# Designing a minibinder for phosphopantetheine adenylyltransferase

How does a small protein grip a surface where greasy and charged side chains sit side by side? It has to cover the valines and methionine without shutting the neighboring lysines and carboxylates away from water or a polar partner. That is the problem at this site on phosphopantetheine adenylyltransferase, a coenzyme A biosynthesis enzyme, here from a Clostridiales bacterium. Every structure and binding outcome below is computed rather than measured.

The target: MKKMALCPGSFDPLTLGHYDIILRAAAMFDEVIVLVIKNTVKNAFLSPVQRVAFAEKCFEQYSNIRVDMHDGLLCEYAKEQGVTAIVKGVRGATDFEYESQLYAINRELENCETIFIPAKPEYAYISSTFVRDMILYNRPIALYLPPNSAEYLKIR

The starting 92-residue minibinder: MEELMSELERAARRLEDPNGLKPILENAARLLKREARKGDNQSTLELAQVIAMFLEDDSARSGDPDWQAAMAIAEELEAEFRPRVEEDRRRQ

In silico complex, binder last:
Amino acid sequence: MKKMALCPGSFDPLTLGHYDIILRAAAMFDEVIVLVIKNTVKNAFLSPVQRVAFAEKCFEQYSNIRVDMHDGLLCEYAKEQGVTAIVKGVRGATDFEYESQLYAINRELENCETIFIPAKPEYAYISSTFVRDMILYNRPIALYLPPNSAEYLKIR
Amino acid sequence: MEELMSELERAARRLEDPNGLKPILENAARLLKREARKGDNQSTLELAQVIAMFLEDDSARSGDPDWQAAMAIAEELEAEFRPRVEEDRRRQ
Repeated sequence: MKKMALCPGSFDPLTLGHYDIILRAAAMFDEVIVLVIKNTVKNAFLSPVQRVAFAEKCFEQYSNIRVDMHDGLLCEYAKEQGVTAIVKGVRGATDFEYESQLYAINRELENCETIFIPAKPEYAYISSTFVRDMILYNRPIALYLPPNSAEYLKIR
Repeated sequence: MEELMSELERAARRLEDPNGLKPILENAARLLKREARKGDNQSTLELAQVIAMFLEDDSARSGDPDWQAAMAIAEELEAEFRPRVEEDRRRQ
């Protein structure tokens, strides 16, 4: 039976930290779904489609990674797709407490395990918010994005 | 409109693709059809635009009939959905 990981997030935008976690999931599972969560606030930096398109370019060389978007409950998507596990990165104790509460809810609503992968120390400070702030102040961003991806991020 | 979206998906599937864009185009076409069925005109328009963008990245293959068909369909879908998005905004 094929083992499938689901890596959900807003990805507004996808960062080098997300990229590392998703590739580590792709090494442990037969397939990975990178899932853009559509129902973000009106002030999102990128539209859901723009986030999908960027993620597609970031992972285009990986045949076992696909990108999708979803605007409903995560557990419904995981059930529909036959997901083996939800995989999330964690950057510290506060992240872990929050994600553990979501894990308890997801487990009660459906029989799908959640796996937490610790962010590498060198990537722990990288967040989509950090990248968006760098863009706002016209600072270089390439170091905080997946390799060779900055040209695919439509800022203007 | 459903048949046009299905033809886009088929054209994407037929592409010979040395640059690895075929899976991306197939997925974008699948998402476009799904979002159109949900009535999400904004996402449908943007997906057509994204498909056109990916095809432009591979424009060296513009002599390929399947490339030509996919591009023509993406452009037709943009033209169809742009007014629908504008109408949705007026209703907001």

Each round makes one or more substitutions in the current lead, which at first is the starting design.

Round 1. Bearing the S43D substitution, the binder is predicted to bind much less strongly. Ser43, on binder helix 3, only grazes the target's Lys38, Val49 and Met69. With aspartate there, the binder has no reliable placement, so contacts cannot explain the loss.

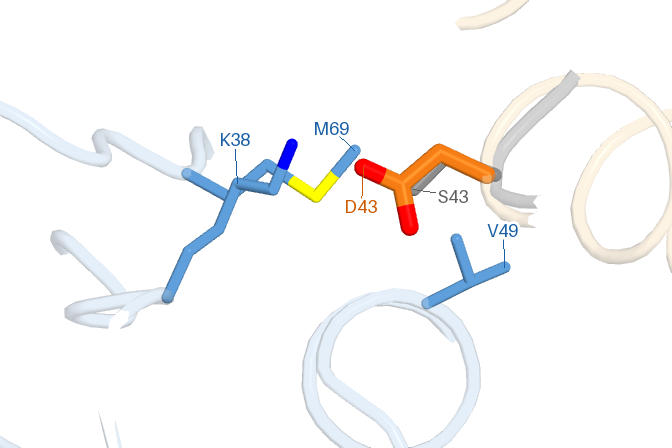
S43D overlaid on the earlier pose, with the old side chain gray, the new one orange, and target Lys38, Val49 and Met69 blue. Here and below, any dashes link polar atoms that lie close in one sampled model; the description keeps to bonds found in a majority of the models.

Round 2. In this model, M53D appears to leave the binder far worse at binding. Met53, on binder helix 3, rests against target Lys154, whereas aspartate forms a salt bridge with target Arg156. The charge pair may be poor compensation for a long nonpolar side chain.

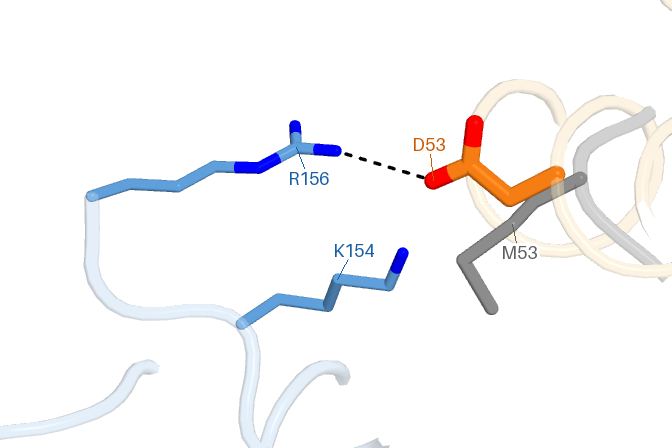
M53D beside target Lys154 and Arg156.

Round 3. If S43D, L45F and L47F are tested together, they should come out far ahead of the current lead. All three sit on binder helix 3. Unlike the serine, Asp43 forms a salt bridge with target Lys38 and packs against target Val49 and Met69. Leu47 meets only target Val49, while Phe47 also reaches Val52 and Met69. Position 45 makes no lasting contact before or after. The larger ring at 47 may seat the helix so that aspartate, harmful alone, is accommodated, but no single substitution can take the credit. All three are carried forward.

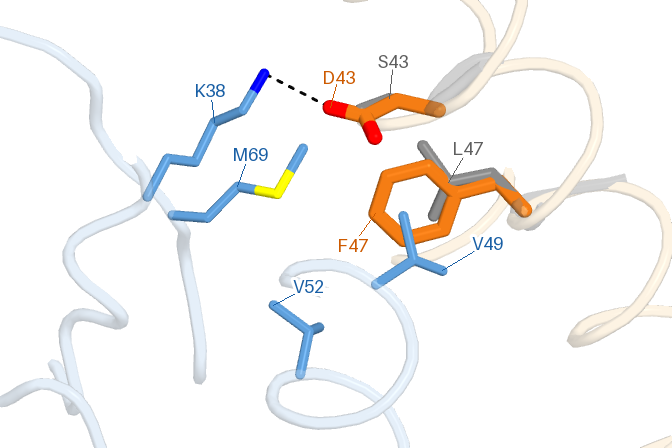
L47F and S43D with target Lys38, Val49, Val52 and Met69.

Round 4. With R34N, the binder is expected to bind much more weakly than the new lead. Arg34, on binder helix 2, makes a salt bridge to target Asp68 and a hydrogen bond to the backbone of target Met69. The variant cannot be placed with confidence, but a short, neutral asparagine seems unlikely to do both jobs.

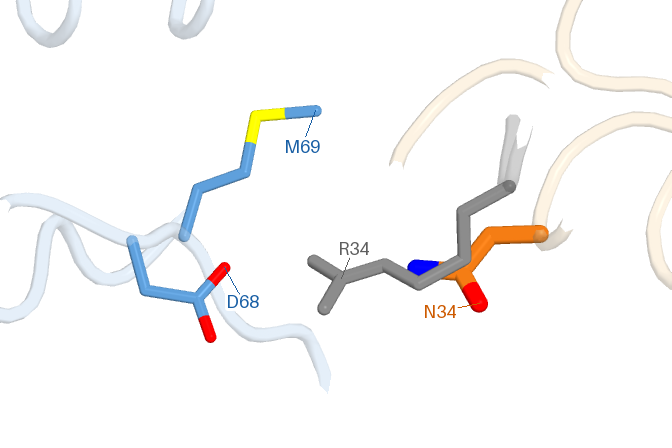
R34N overlaid on the earlier pose, near target Asp68 and Met69.

Round 5. R34I, D43A and E46Q together appear to leave the modelled binder far worse at binding. Ile34 loses both of the arginine's links, and Ala43 gives up target Lys38 and Met69, only brushing Val49. On binder helix 3, Gln46 keeps the glutamate's hydrogen bond to target Ser47 and its packing against Val49. The binder also shifts on the target. The losses at 34 and 43 are the likelier causes, though neither is isolated.

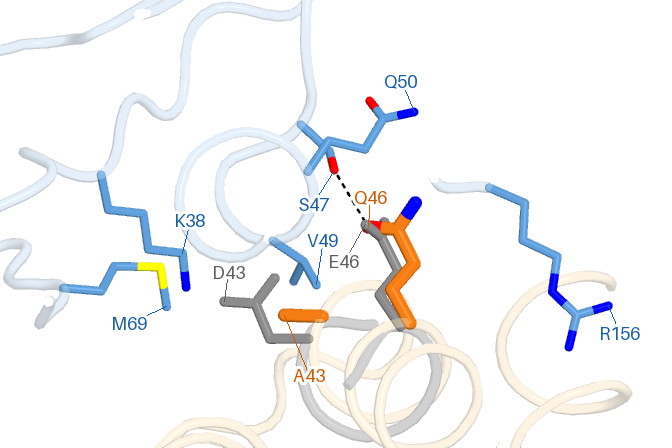
E46Q and D43A amid target residues including Lys38, Ser47, Val49 and Met69.

Round 6. If E35R is tested, it should fall far behind the current lead. Glu35, on binder helix 2, pairs with target Lys38 and lies against Met69. Arginine keeps that packing and gains a salt bridge to target Asp71, but it brings a positive charge close to the lysine. Trading attraction for repulsion probably outweighs the gain.

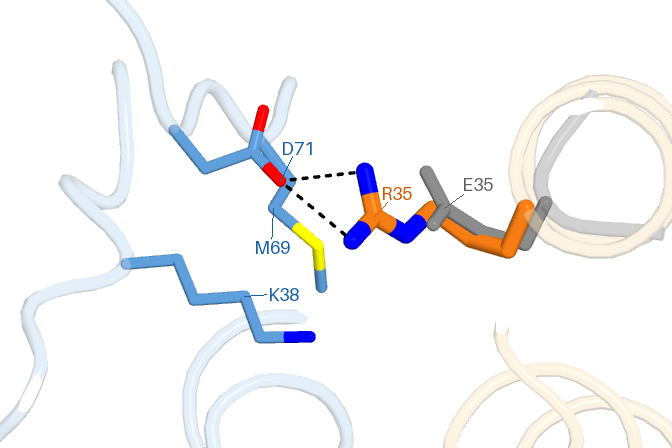
E35R with target Lys38, Met69 and Asp71.

Round 7. Carrying M53L, the binder is predicted to bind much less strongly. Its Met53 has no persistent target contact in the current lead, and the leucine variant finds no dependable pose. The contacts do not explain why so mild a swap costs so much.

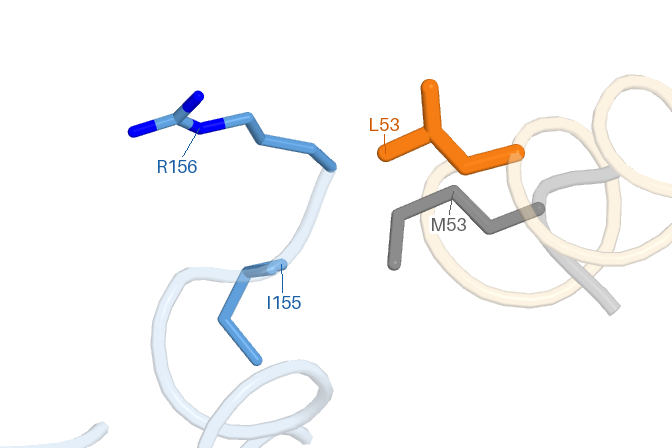
M53L overlaid on the earlier pose, near target Ile155 and Arg156.

Round 8. In the model, F54Q makes for a far poorer binder. Phe54, on binder helix 3, lies against target Ala53 and Lys57, while glutamine merely skims target Glu56 and Lys57. An alanine methyl and a lysine's hydrocarbon stem plausibly suit a ring better than a polar amide.

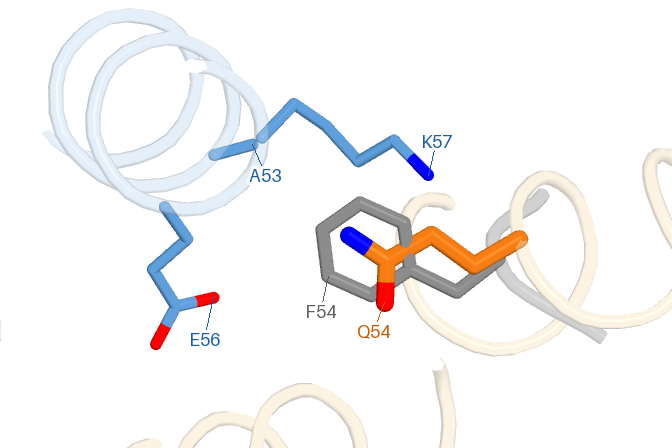
F54Q with target Ala53, Glu56 and Lys57.

Round 9. Tested together, D43P, V50A and M53W should trail the current lead by a wide margin. No trustworthy pose emerges, so any explanation is tentative. Proline removes the charge that pairs with target Lys38 and may distort binder helix 3. On the same helix, alanine trims Val50, which covers target Val49 and Ala53, and tryptophan adds bulk where methionine has no steady partner.

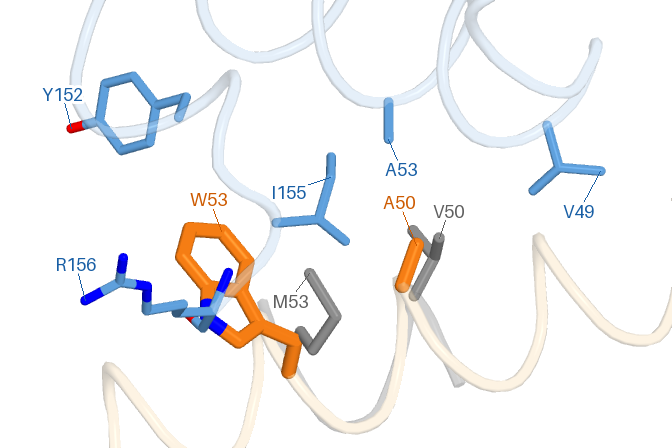
M53W and V50A overlaid on the earlier pose, with target Val49, Ala53, Tyr152, Ile155 and Arg156.

Round 10. Bearing R30N, F47H and D57N, the binder is computed to bind much more weakly. Asn30, on binder helix 2, removes a like-charge approach to target Arg66 and makes no lasting contact. Asn57, on helix 3, loses the aspartate's faint touch on target Lys57 and Tyr152. His47 keeps target Val49 but loses Val52 and Met69, and binder Glu35 also comes off Met69. Uncovering this nonpolar patch may account for part of the drop.

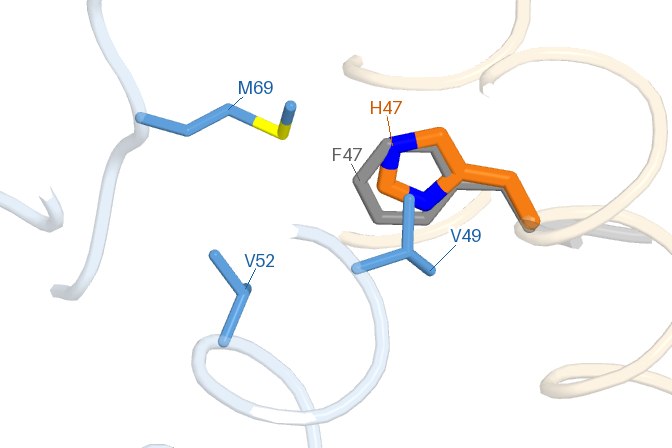
F47H with target Val49, Val52 and Met69.

Round 11. In this model, D57N alone appears to leave the binder far worse at binding. Binder Asp57 only grazes target Lys57 and Tyr152, and asparagine holds on to neither. Such light contacts hardly explain the size of the loss, though longer-range attraction to the lysine may matter.

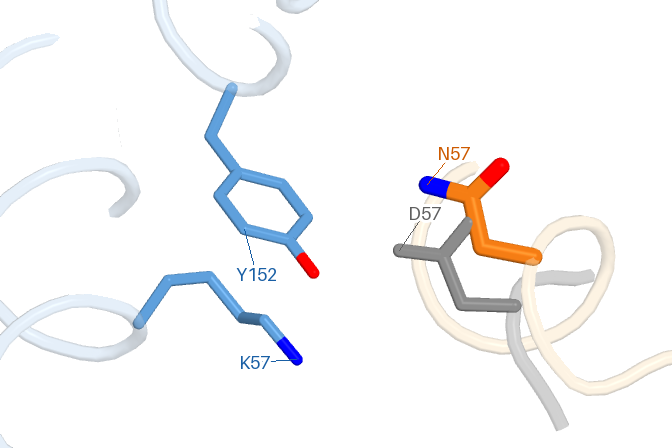
D57N near target Lys57 and Tyr152.

Round 12. If R34N, E35R and F54E are tested together, they should land far behind the current lead. Asn34 lets go of target Asp68 and Met69. Arg35 again pairs with target Asp71 while crowding the positive charge of Lys38. Glu54 trades the ring's packing for a salt bridge to target Lys57, and the binder shifts position. The new charge pairs apparently cannot replace what is lost.

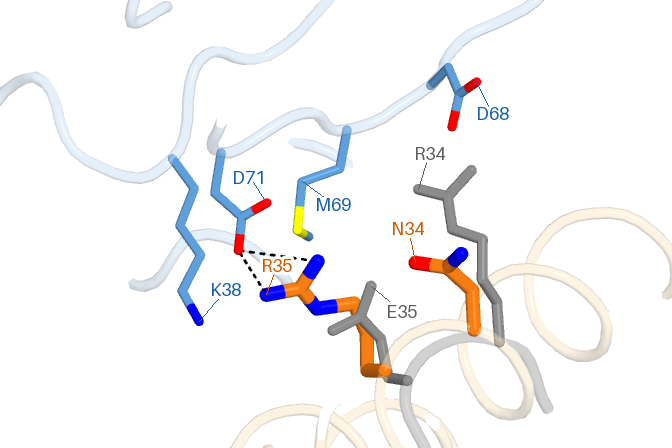
E35R and R34N with target Lys38, Asp68, Met69 and Asp71.

Round 13. With F47V, the binder is predicted to bind much less strongly. Valine reaches only target Val49, where phenylalanine also spans Val52 and Met69, and the binder's own Lys38 now sits near the target's Lys38. Since valine is nonpolar too, position 47 seems to need reach as well as greasiness.

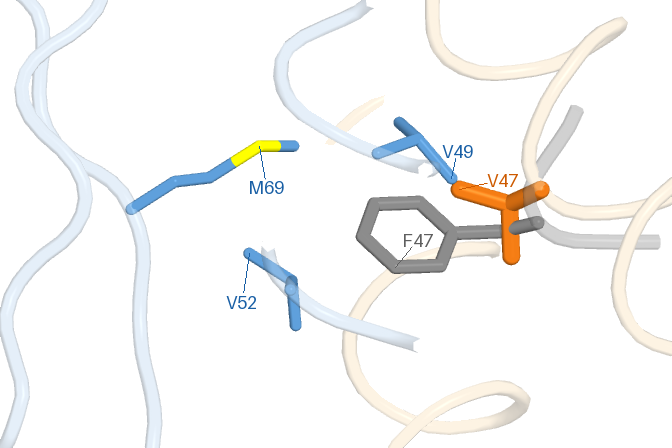
F47V with target Val49, Val52 and Met69.

Round 14. In this model, A28D appears to leave the binder better at binding. Ala28, on binder helix 2, has no steady target contact, and aspartate puts its negative charge near target Glu56. That would ordinarily be unfavorable, so the contacts do not explain the gain. A28D is carried forward.

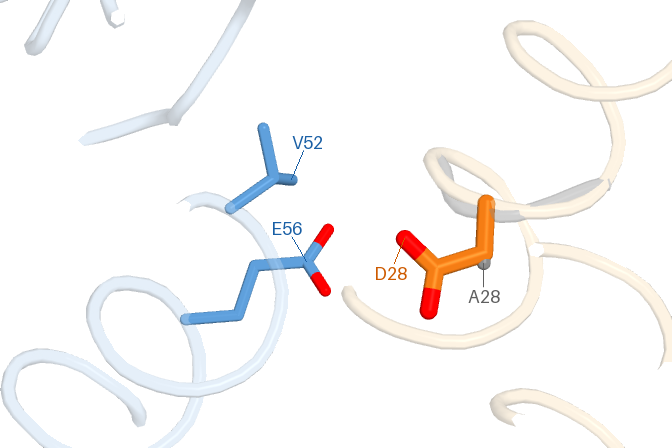
A28D near target Val52 and Glu56.

Round 15. If E35W, D40Y and M53F are tested together, they should come out far behind the current lead. In that lead, binder Glu35 and the loop residue Asp40 both pair with target Lys38, and Met53 again rests on target Lys154. The variant has no reliable placement. Replacing two of Lys38's acidic partners with bulky rings is a plausible cause, although Phe53 may contribute.

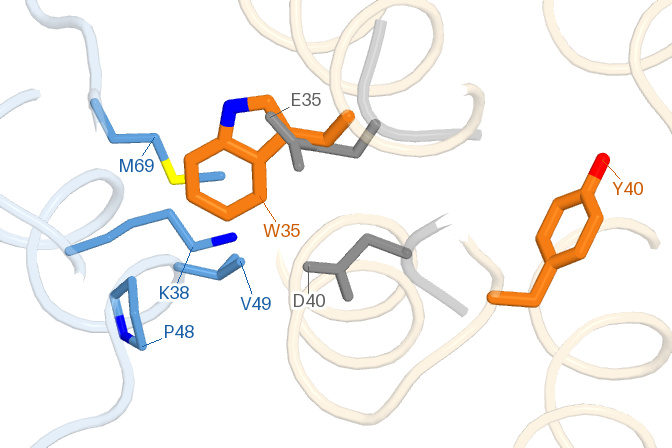
E35W and D40Y overlaid on the earlier pose, with target Lys38, Pro48, Val49 and Met69.

The best design is the lead from round 14, carrying A28D, S43D, L45F and L47F. It is predicted to bind far better than the starting design, and its interface is modelled with confidence.

Its sequence: MEELMSELERAARRLEDPNGLKPILENDARLLKREARKGDNQDTFEFAQVIAMFLEDDSARSGDPDWQAAMAIAEELEAEFRPRVEEDRRRQ

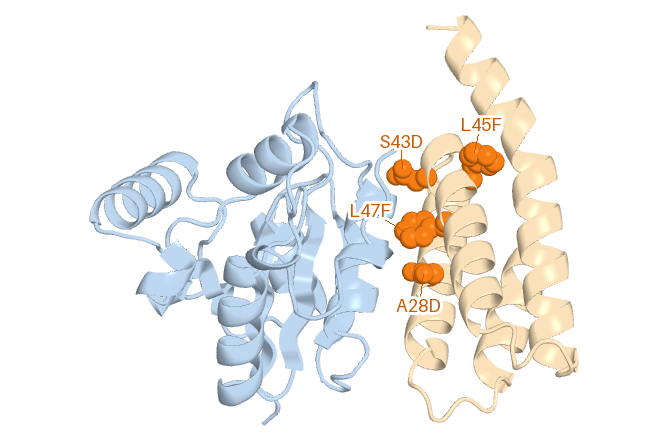
The final complex, with the target pale blue, the binder pale orange, and side chains that differ from the start as orange spheres.

What does this target want from a binder? The predictions favor nonpolar packing from helix 3, with a large ring at 47 over target Val49 and Met69, and Phe54 against target Ala53 and Lys57. Binder Val50 also covers Ala53, though it is never changed alone. Methionine is preferred to aspartate or leucine at binder position 53, for reasons the contacts leave unclear.

Around that patch, the predictions favor acidic side chains at binder positions 35, 40 and 43, facing target Lys38. Asp40 is never changed alone either, and Asp43 fares well only in designs that also carry Phe45 and Phe47. Position 34 calls for arginine's length and charge to reach target Asp68 and the Met69 backbone. Aspartate is favored at binder positions 28 and 57 without a clear structural reason. Binder Ile24 adds packing, and Asn27 and Glu46 add hydrogen bonds, but their separate contributions are untested.

The predictions argue against smaller or more polar side chains at binder positions 47 and 54, a shorter neutral one at 34, and positive charge near target Lys38. They also warn against buying a new salt bridge at the cost of existing packing or charge pairing.